Biochemist: The target is a DUF6950 domain-containing protein from the Rhizobium/Agrobacterium group: MTDISEMLKAYLAEAEDAPMVWGESDCSTWPAKWVERVRGVSVPLPAWSSREEAHALMRDTGSLVSLWDEALSECGIYETAVPSIGDVGVILSHAHGEAGGIFIDGGYFAWRAEPTGYRILRPRQNTIVKVWSIQ

The starting minibinder is: HEELKREARALERMLERIERMMDKFQRLIAKAAQSANVDEKELEKLQEELNKYIDEYEFLQRQYEELKRELRRNQ

Predicted complex (target, then binder):
Amino acid sequence: MTDISEMLKAYLAEAEDAPMVWGESDCSTWPAKWVERVRGVSVPLPAWSSREEAHALMRDTGSLVSLWDEALSECGIYETAVPSIGDVGVILSHAHGEAGGIFIDGGYFAWRAEPTGYRILRPRQNTIVKVWSIQ
Amino acid sequence: HEELKREARALERMLERIERMMDKFQRLIAKAAQSANVDEKELEKLQEELNKYIDEYEFLQRQYEELKRELRRNQ
């Protein structure tokens, strides 16, 4: 079994130069596909093909947190209080609202960004909205 | 009334500039974290710089929201 840290390094490398594509690899689907890779499950997110469609779905559900809470609980992925490497979560970005991403080593958090790649920061505790355990 | 609108536009421009700086540092941190030989001190330094912009953004955002409330009251 490949170590989760090594799997995560490979996953980040795959995204490094890849374009962000709504519905395939965005701030919601990218972490969901990470869960699928690690846990071997299917994460039942609704489909979308544009920014507008994604925002409409989040509005109808209430938030990104609500959308993920429903989908992840259906595949046995549950909330945790303290993030570990590989856990997925939602933070509040002051400039961009909710951002879904993956926790990495050192307390850092990576999320998918336009036009390519991802951003990383170390989120302050008060900006972490919800964390789900990959393990 | 016109003075308040000018102040609001000035705050908007400042917030936009700070947003660009925050984005810049978030991408620099991503690049540094991708390095084959991760320099933890460099990551800490970049995060400290980002935190300064985040603090400034939070402060100005509060001022902007307060000013927006004032504009609504004067309409």

Structural biologist: All structures and effects on binding discussed here are computed, not measured.

Biochemist: The first step changes the binder's Q to F at position 26 and L to V at position 43. Tell me if that compromises predicted binding.

Structural biologist: Q26 lies against the target's W111, R119 and L121, with a backbone-to-backbone hydrogen bond to its I120; L43 grazes its Y108. Yes, predicted binding is severely compromised. No reliable complex emerges, so either mutation could be responsible.

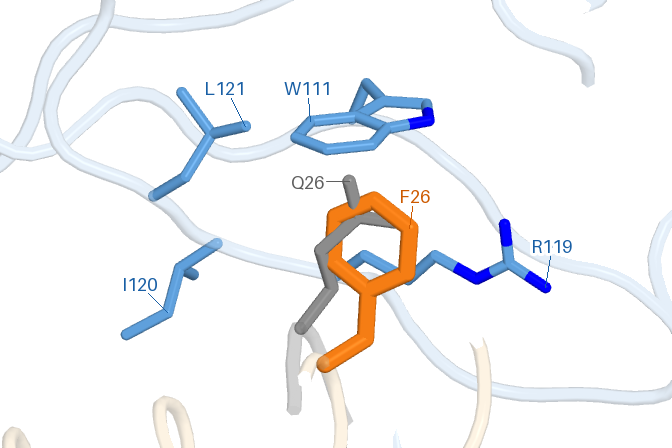
Q to F at position 26 beside target W111, R119, I120 and L121, with the old side chain gray, the new one orange and target residues blue. Only one of the repeated predictions is pictured each time, with dashes for its possible hydrogen bonds; a bond that most other predictions lack is treated as absent in the text.

Biochemist: Do R to H at position 27 and N to Q at position 51 make the binder less effective in the predictions?

Structural biologist: R27 hydrogen-bonds to the target's E114 backbone and rests on its R119, despite their like charges; N51 brushes its R124. Yes, less effective, as modelled. H27 keeps only the R119 contact, Q51 leans on R124, and binder Q34 stops packing on target E16. Histidine may be too short, but the mutations aren't separated.

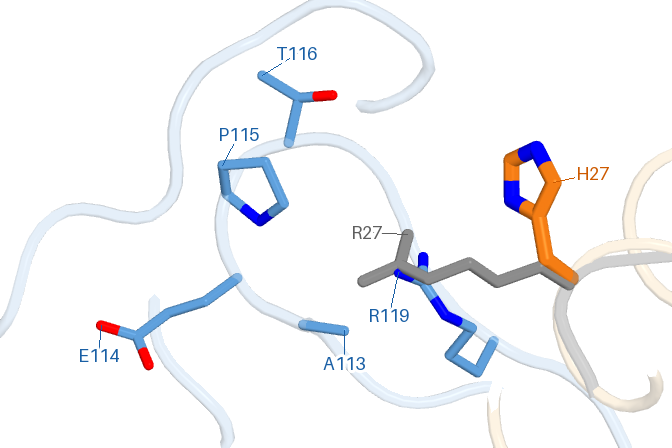
R to H at position 27, with target E114, P115 and R119.

Biochemist: Is a variant with E to A at position 19 and K to M at position 68 predicted to bind more tightly, and so worth synthesizing?

Structural biologist: E19 sits against target A95; K68 has no steady partner. Probably not; predicted binding looks unchanged. A19 hardly reaches A95, M68 stays unengaged, and binder R27 comes off target R119. Neither mutated side chain seems important.

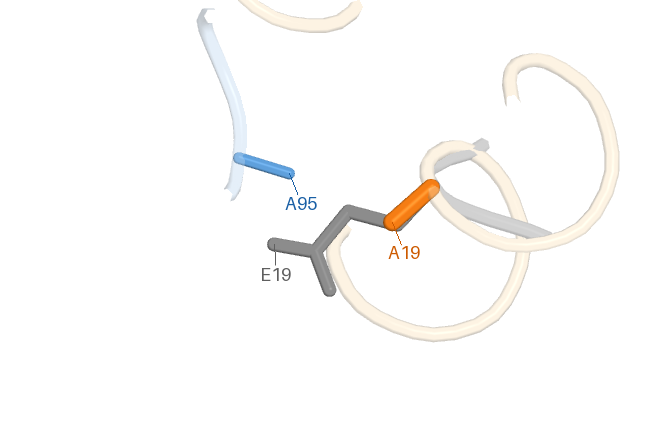
E to A at position 19, with target A95.

Biochemist: I'm curious whether L to F at position 50 and Y to L at position 57 leave the target bound more firmly in the model.

Structural biologist: Both are in the second helix, L50 against target L121 and Y57 against target H94 and A95. No, far less firmly, by prediction, and the binder's placement becomes uncertain. Phenylalanine may crowd L121, or leucine may cover the H94 loop poorly.

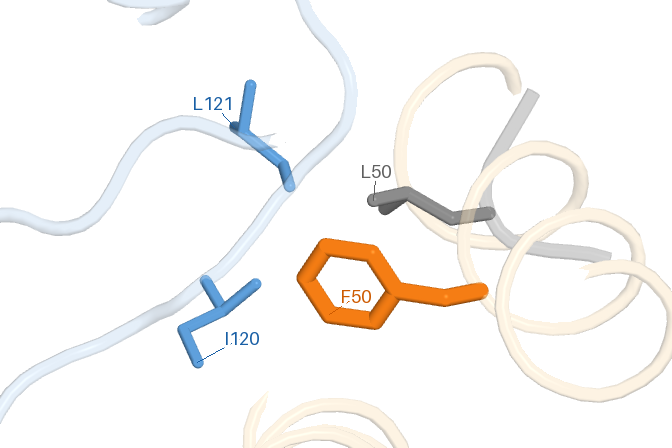
L to F at position 50, with target I120 and L121.

Biochemist: Tell me if L to H at position 46 and N to D at position 51 compromise predicted binding.

Structural biologist: L46 makes no lasting target contact, and N51 only skims target R124. They don't; they strengthen it in the prediction. D51 forms a salt bridge and a backbone hydrogen bond with R124, and binder I54 now packs there too. Binder R27 loses its bond to target E114, and binder Y57 leaves target A95. Since H46 stays unengaged, pairing an acid with the arginine is the likelier cause, though unproven. Both mutations carry forward into the best design so far.

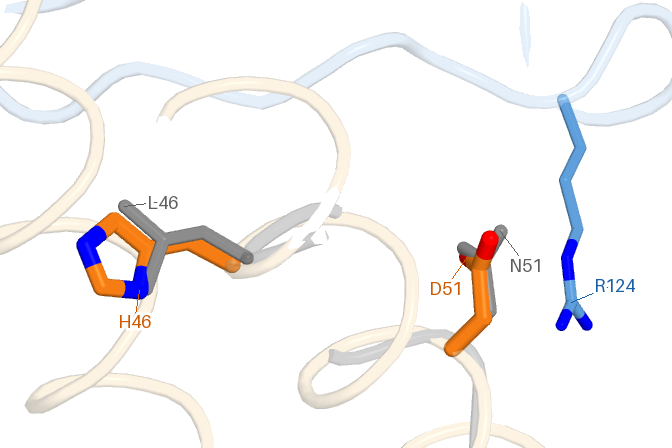
N to D at position 51 and L to H at position 46, with target R124.

Biochemist: Are R to L at position 27 and A to L at position 30 expected to render the binder less effective?

Structural biologist: R27 rests on target R119, and A30 nestles against the target strand at Y118, R119 and I120. Yes, it is predicted to be much less effective, with no dependable pose. Alanine may let the helix approach more closely than leucine can, though losing R27 could also matter.

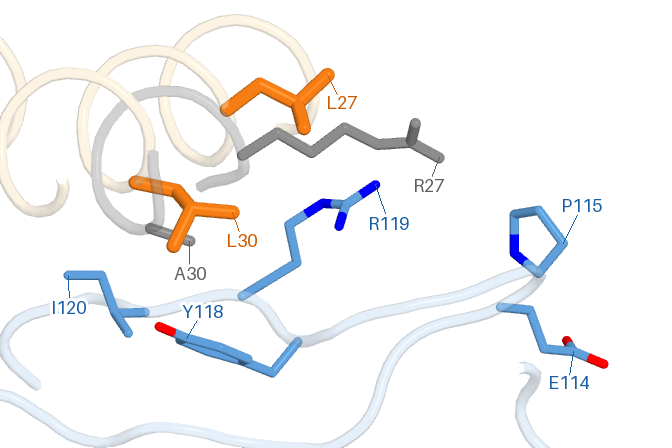
A to L at position 30 and R to L at position 27, with target E114, Y118, R119 and I120.

Biochemist: Is I to V at position 29 with A to I at position 30 worth synthesizing?

Structural biologist: I29 contacts target Y108 and I120, next to A30 on the strand. No, it is expected to bind far worse, and the model cannot settle on a complex. Bulk at position 30 is again a suspect, but valine could also leave a gap at 29.

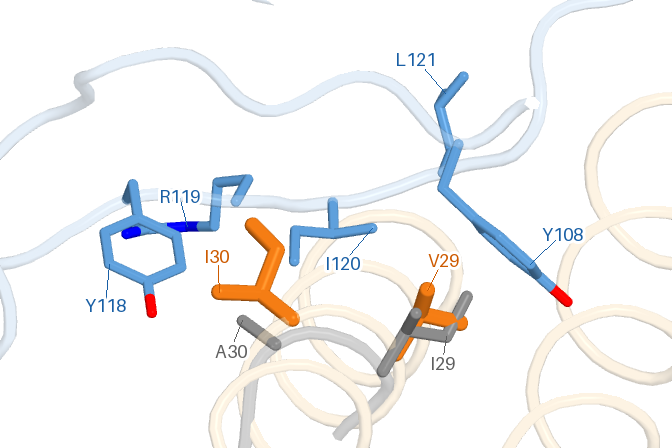
A to I at position 30 and I to V at position 29, laid onto the earlier design's pose, with target Y108, Y118 and I120.

Biochemist: Are R to N at position 27 and L to S at position 43 predicted to hold the target more firmly than the best design so far?

Structural biologist: R27 lies along target R119, and L43 now packs against target Y108. No, predicted binding is much weaker, without a trustworthy pose. Serine would remove hydrophobic cover from Y108, and asparagine lacks arginine's reach; either might explain it.

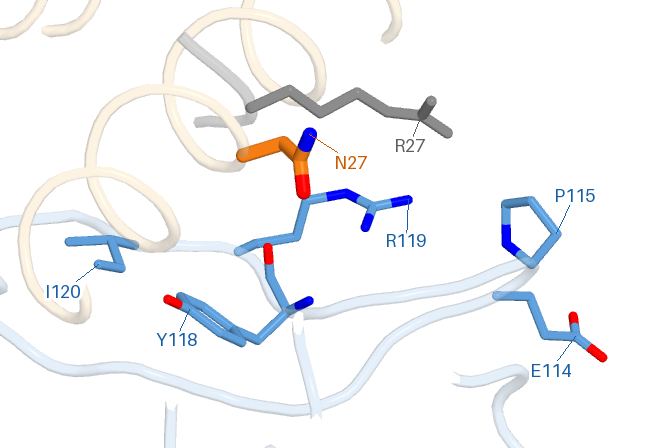
R to N at position 27, laid onto the earlier design's pose, with target E114, P115 and R119.

Biochemist: Tell me if Q to V at position 47 and E to L at position 58 compromise predicted binding.

Structural biologist: Q47 packs on target R122 and hydrogen-bonds to its backbone. E58 packs and hydrogen-bonds with target H94 and forms a salt bridge to target R124. Yes, predicted binding suffers badly, and no convincing complex remains. Neither hydrophobic replacement can make those side-chain bonds, which plausibly explains the loss.

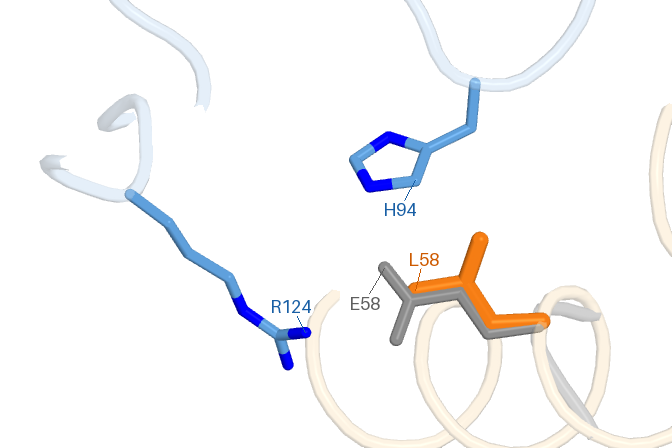
E to L at position 58, laid onto the earlier design's pose, with target H94 and R124.

Biochemist: Do A to D at position 30 and D to E at position 55 make the binder less effective, as modelled?

Structural biologist: A30 faces target Y118, R119 and I120, while D55 forms a salt bridge with target R124. Yes, far less effective in the model, which finds no clear binding mode. Every larger residue tried at position 30 has accompanied a steep decline, suggesting a tight space, although each came with another mutation.

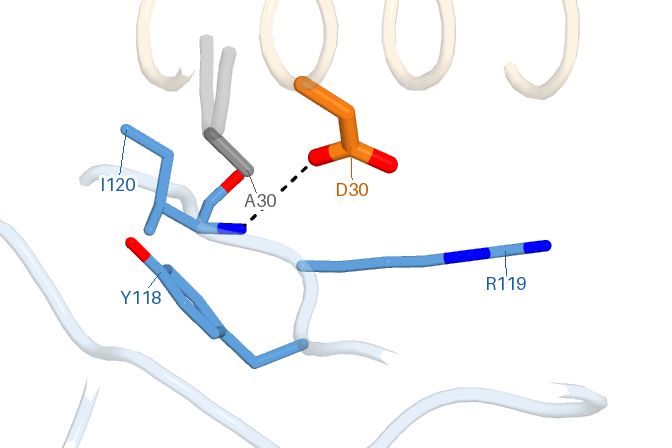
A to D at position 30, with target Y118, R119 and I120.

Biochemist: Is A to F at position 33 with Q to Y at position 61 worth synthesizing?

Structural biologist: A33 just reaches target I120, and Q61 just reaches target H94. Yes, likely worth it; predicted binding improves. F33 packs against the target's I104, Y108 and I120, and Y61 against its H94. Binder M22 and Y57 gain contact with target A95 as binder E19 loses it. Binder Q26 gains a hydrogen bond to target H96, while binder E58 gives up its salt bridge. The rings probably cover surface the smaller residues left open, though their shares are unknown. Both carry forward.

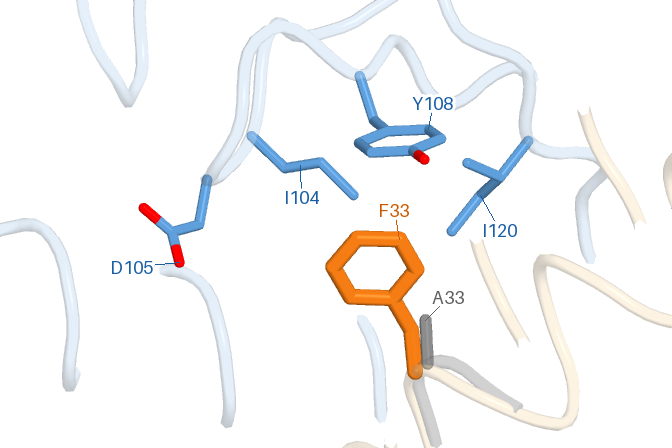
A to F at position 33, with target I104, D105, Y108 and I120.

Biochemist: I'm curious whether Q to F at position 26 and R to K at position 27 tighten the modelled grip.

Structural biologist: Q26 touches the target's H96, W111, R119, I120 and L121, and R27 its R119. No, predicted binding is about as firm as in the best design so far. F26 loses the H96 hydrogen bond but keeps the packing and backbone bond, and K27 mimics arginine. Binder I54 and E58 pick up target A95. This casts suspicion on V43 in the first step, although the surrounding design has since changed.

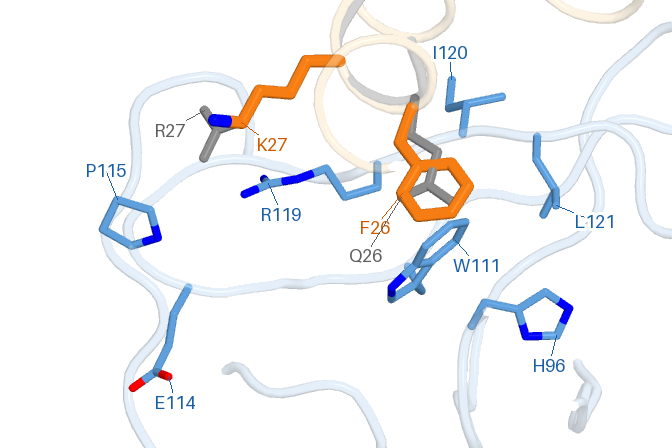
Q to F at position 26 and R to K at position 27, with target H96, W111, R119 and L121.

Biochemist: Tell me if F to R at position 33 and Q to N at position 34 compromise predicted binding.

Structural biologist: F33 covers target I104, Y108 and I120; Q34 packs on target E16 and Y118, hydrogen-bonding to the latter. Yes, predicted binding falls sharply. Yet R33 keeps those neighbors and adds a salt bridge to target D105, and N34 hydrogen-bonds to both E16 and Y118. Binder L43 does lose target Y108. The contacts explain little; perhaps a charge is costly on that hydrophobic patch.

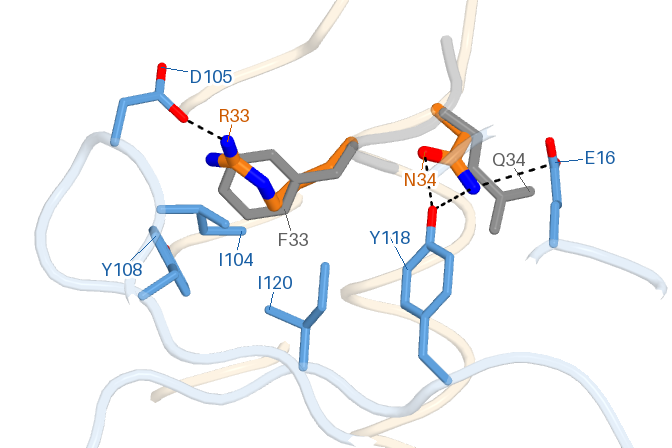
F to R at position 33 and Q to N at position 34, with target E16, I104, D105, Y108 and Y118.

Biochemist: Are E to D at position 58 and R to Y at position 62 expected to make the binder less effective?

Structural biologist: E58 hydrogen-bonds to target H94, and R62 has no regular contact. No, it is predicted to be equally effective. D58 still packs on H94 without the bond, Y62 grazes H94, and binder I54 leaves target R124. That hydrogen bond appears dispensable.

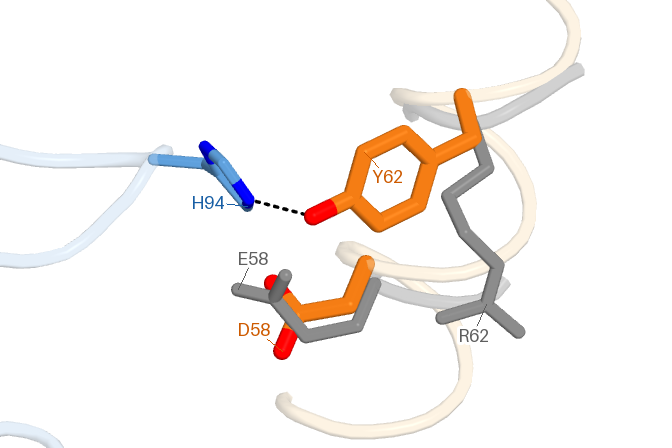
E to D at position 58 and R to Y at position 62, with target H94.

Biochemist: Is Q to A at position 34 with E to Q at position 56 worth synthesizing?

Structural biologist: Q34 engages target E16 and Y118; E56 has no stable partner. Probably not; expected binding stays about the same. A34 scarcely reaches either residue and Q56 remains unengaged. Glutamine 34 thus seems optional, making R33 the likelier cause of the earlier drop.

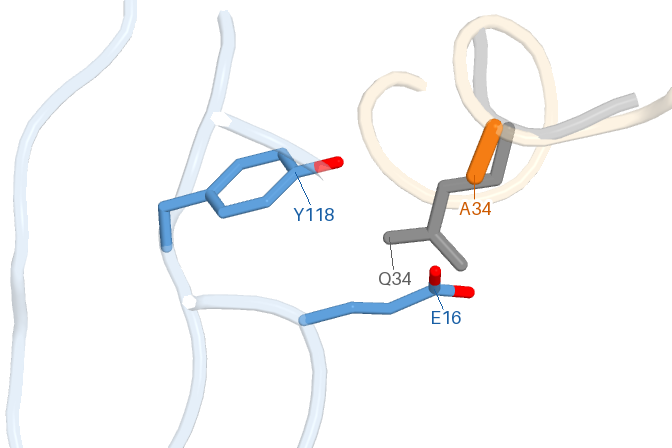
Q to A at position 34, with target E16 and Y118.

Biochemist: Are I to F at position 29 and D to E at position 51 predicted to leave the target bound more firmly?

Structural biologist: I29 spans target Y108 and I120, and D51 holds target R124. No, much less firmly, by prediction. F29 keeps only I120, and E51 retains the salt bridge but not the backbone bond. Binder Q26 gains packing on target I120, but binder L43 and L50 lose target Y108 and L121. The ring may disturb the hydrophobic cluster, or glutamate may be too long.

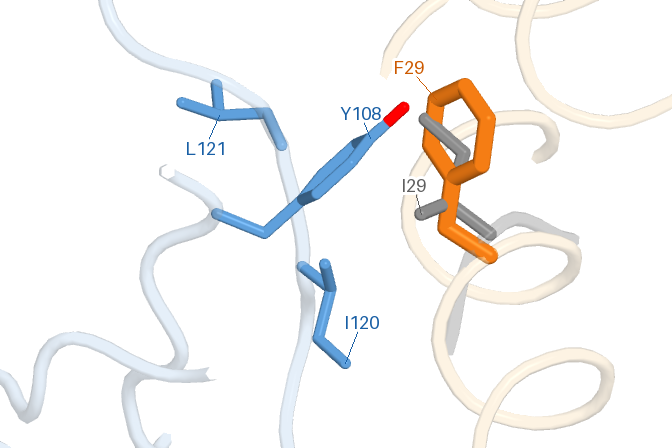
I to F at position 29, with target Y108, I120 and L121.

Biochemist: Tell me if M to Q at position 22 and Q to F at position 26 compromise predicted binding.

Structural biologist: M22 rests on target A95, and Q26 hydrogen-bonds to target H96 beside the strand. No, predicted binding is intact. Q22 takes over bonding to H96, F26 packs on H96 while keeping its other contacts, and binder E19 returns to A95. Position 26 apparently accepts either side chain.

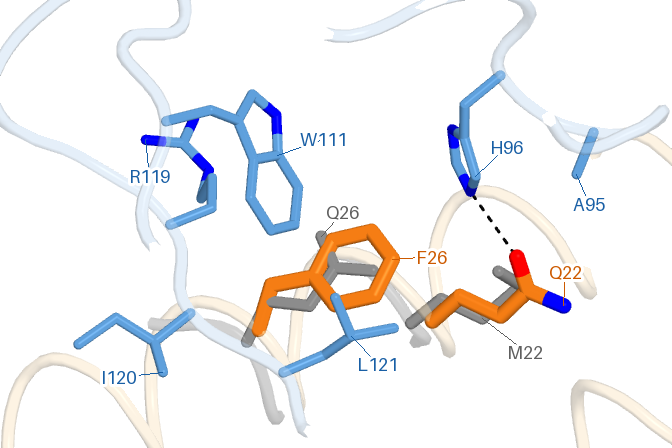
Q to F at position 26 and M to Q at position 22, with target A95, H96, W111 and R119.

Biochemist: Do R to K at position 27 and N to L at position 74 make the binder less effective in the predictions?

Structural biologist: R27 lies on target R119, and N74 has no consistent contact. No, equally effective in the model. K27 sits much as arginine did, and L74 stays unengaged. A long, positive side chain seems acceptable here despite the like charge nearby.

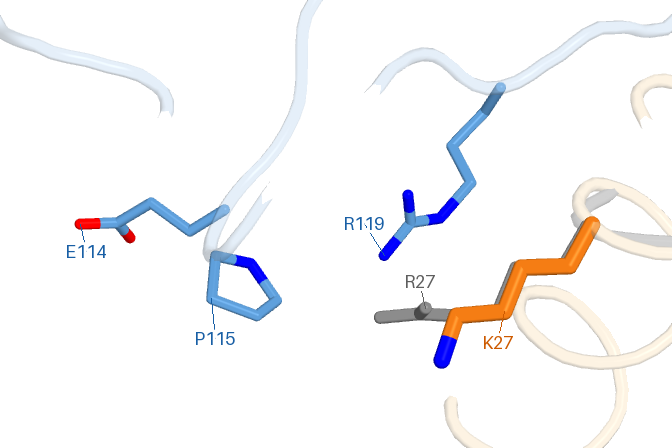
R to K at position 27, with target E114, P115 and R119.

Biochemist: Which design is best overall?

Structural biologist: The one adding F33, H46, D51 and Y61 to the start. Its modelled interface is confident, and it is predicted to bind far better than the starting design: HEELKREARALERMLERIERMMDKFQRLIAKAFQSANVDEKELEKHQEELDKYIDEYEFLYRQYEELKRELRRNQ

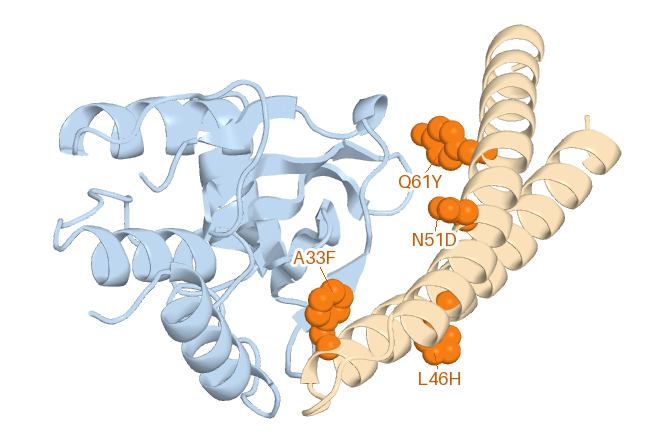
The final complex, target pale blue and binder pale orange, with side chains that differ from the start as orange spheres.

Biochemist: What does this target want from a binder?

Structural biologist: The predictions favor a first helix close against the target's Y118 to L121 strand, with alanine at binder position 30, glutamine or phenylalanine at 26, and arginine or lysine at 27. They favor hydrophobic cover for target I104, Y108, I120 and L121 from binder I29, F33, L43 and L50. The favored design also pairs binder D23 with target R119, Q47 with target R122, and D51 and D55 with target R124, while binder Y57 and Y61 lie against target H94.

Binder positions 19, 22 and 34 look more forgiving. The predictions discourage enlarging position 30, charging 33, resizing 29, shrinking 43, or making 47 and 58 hydrophobic together. Because mutations came in pairs, each single-position preference remains an inference.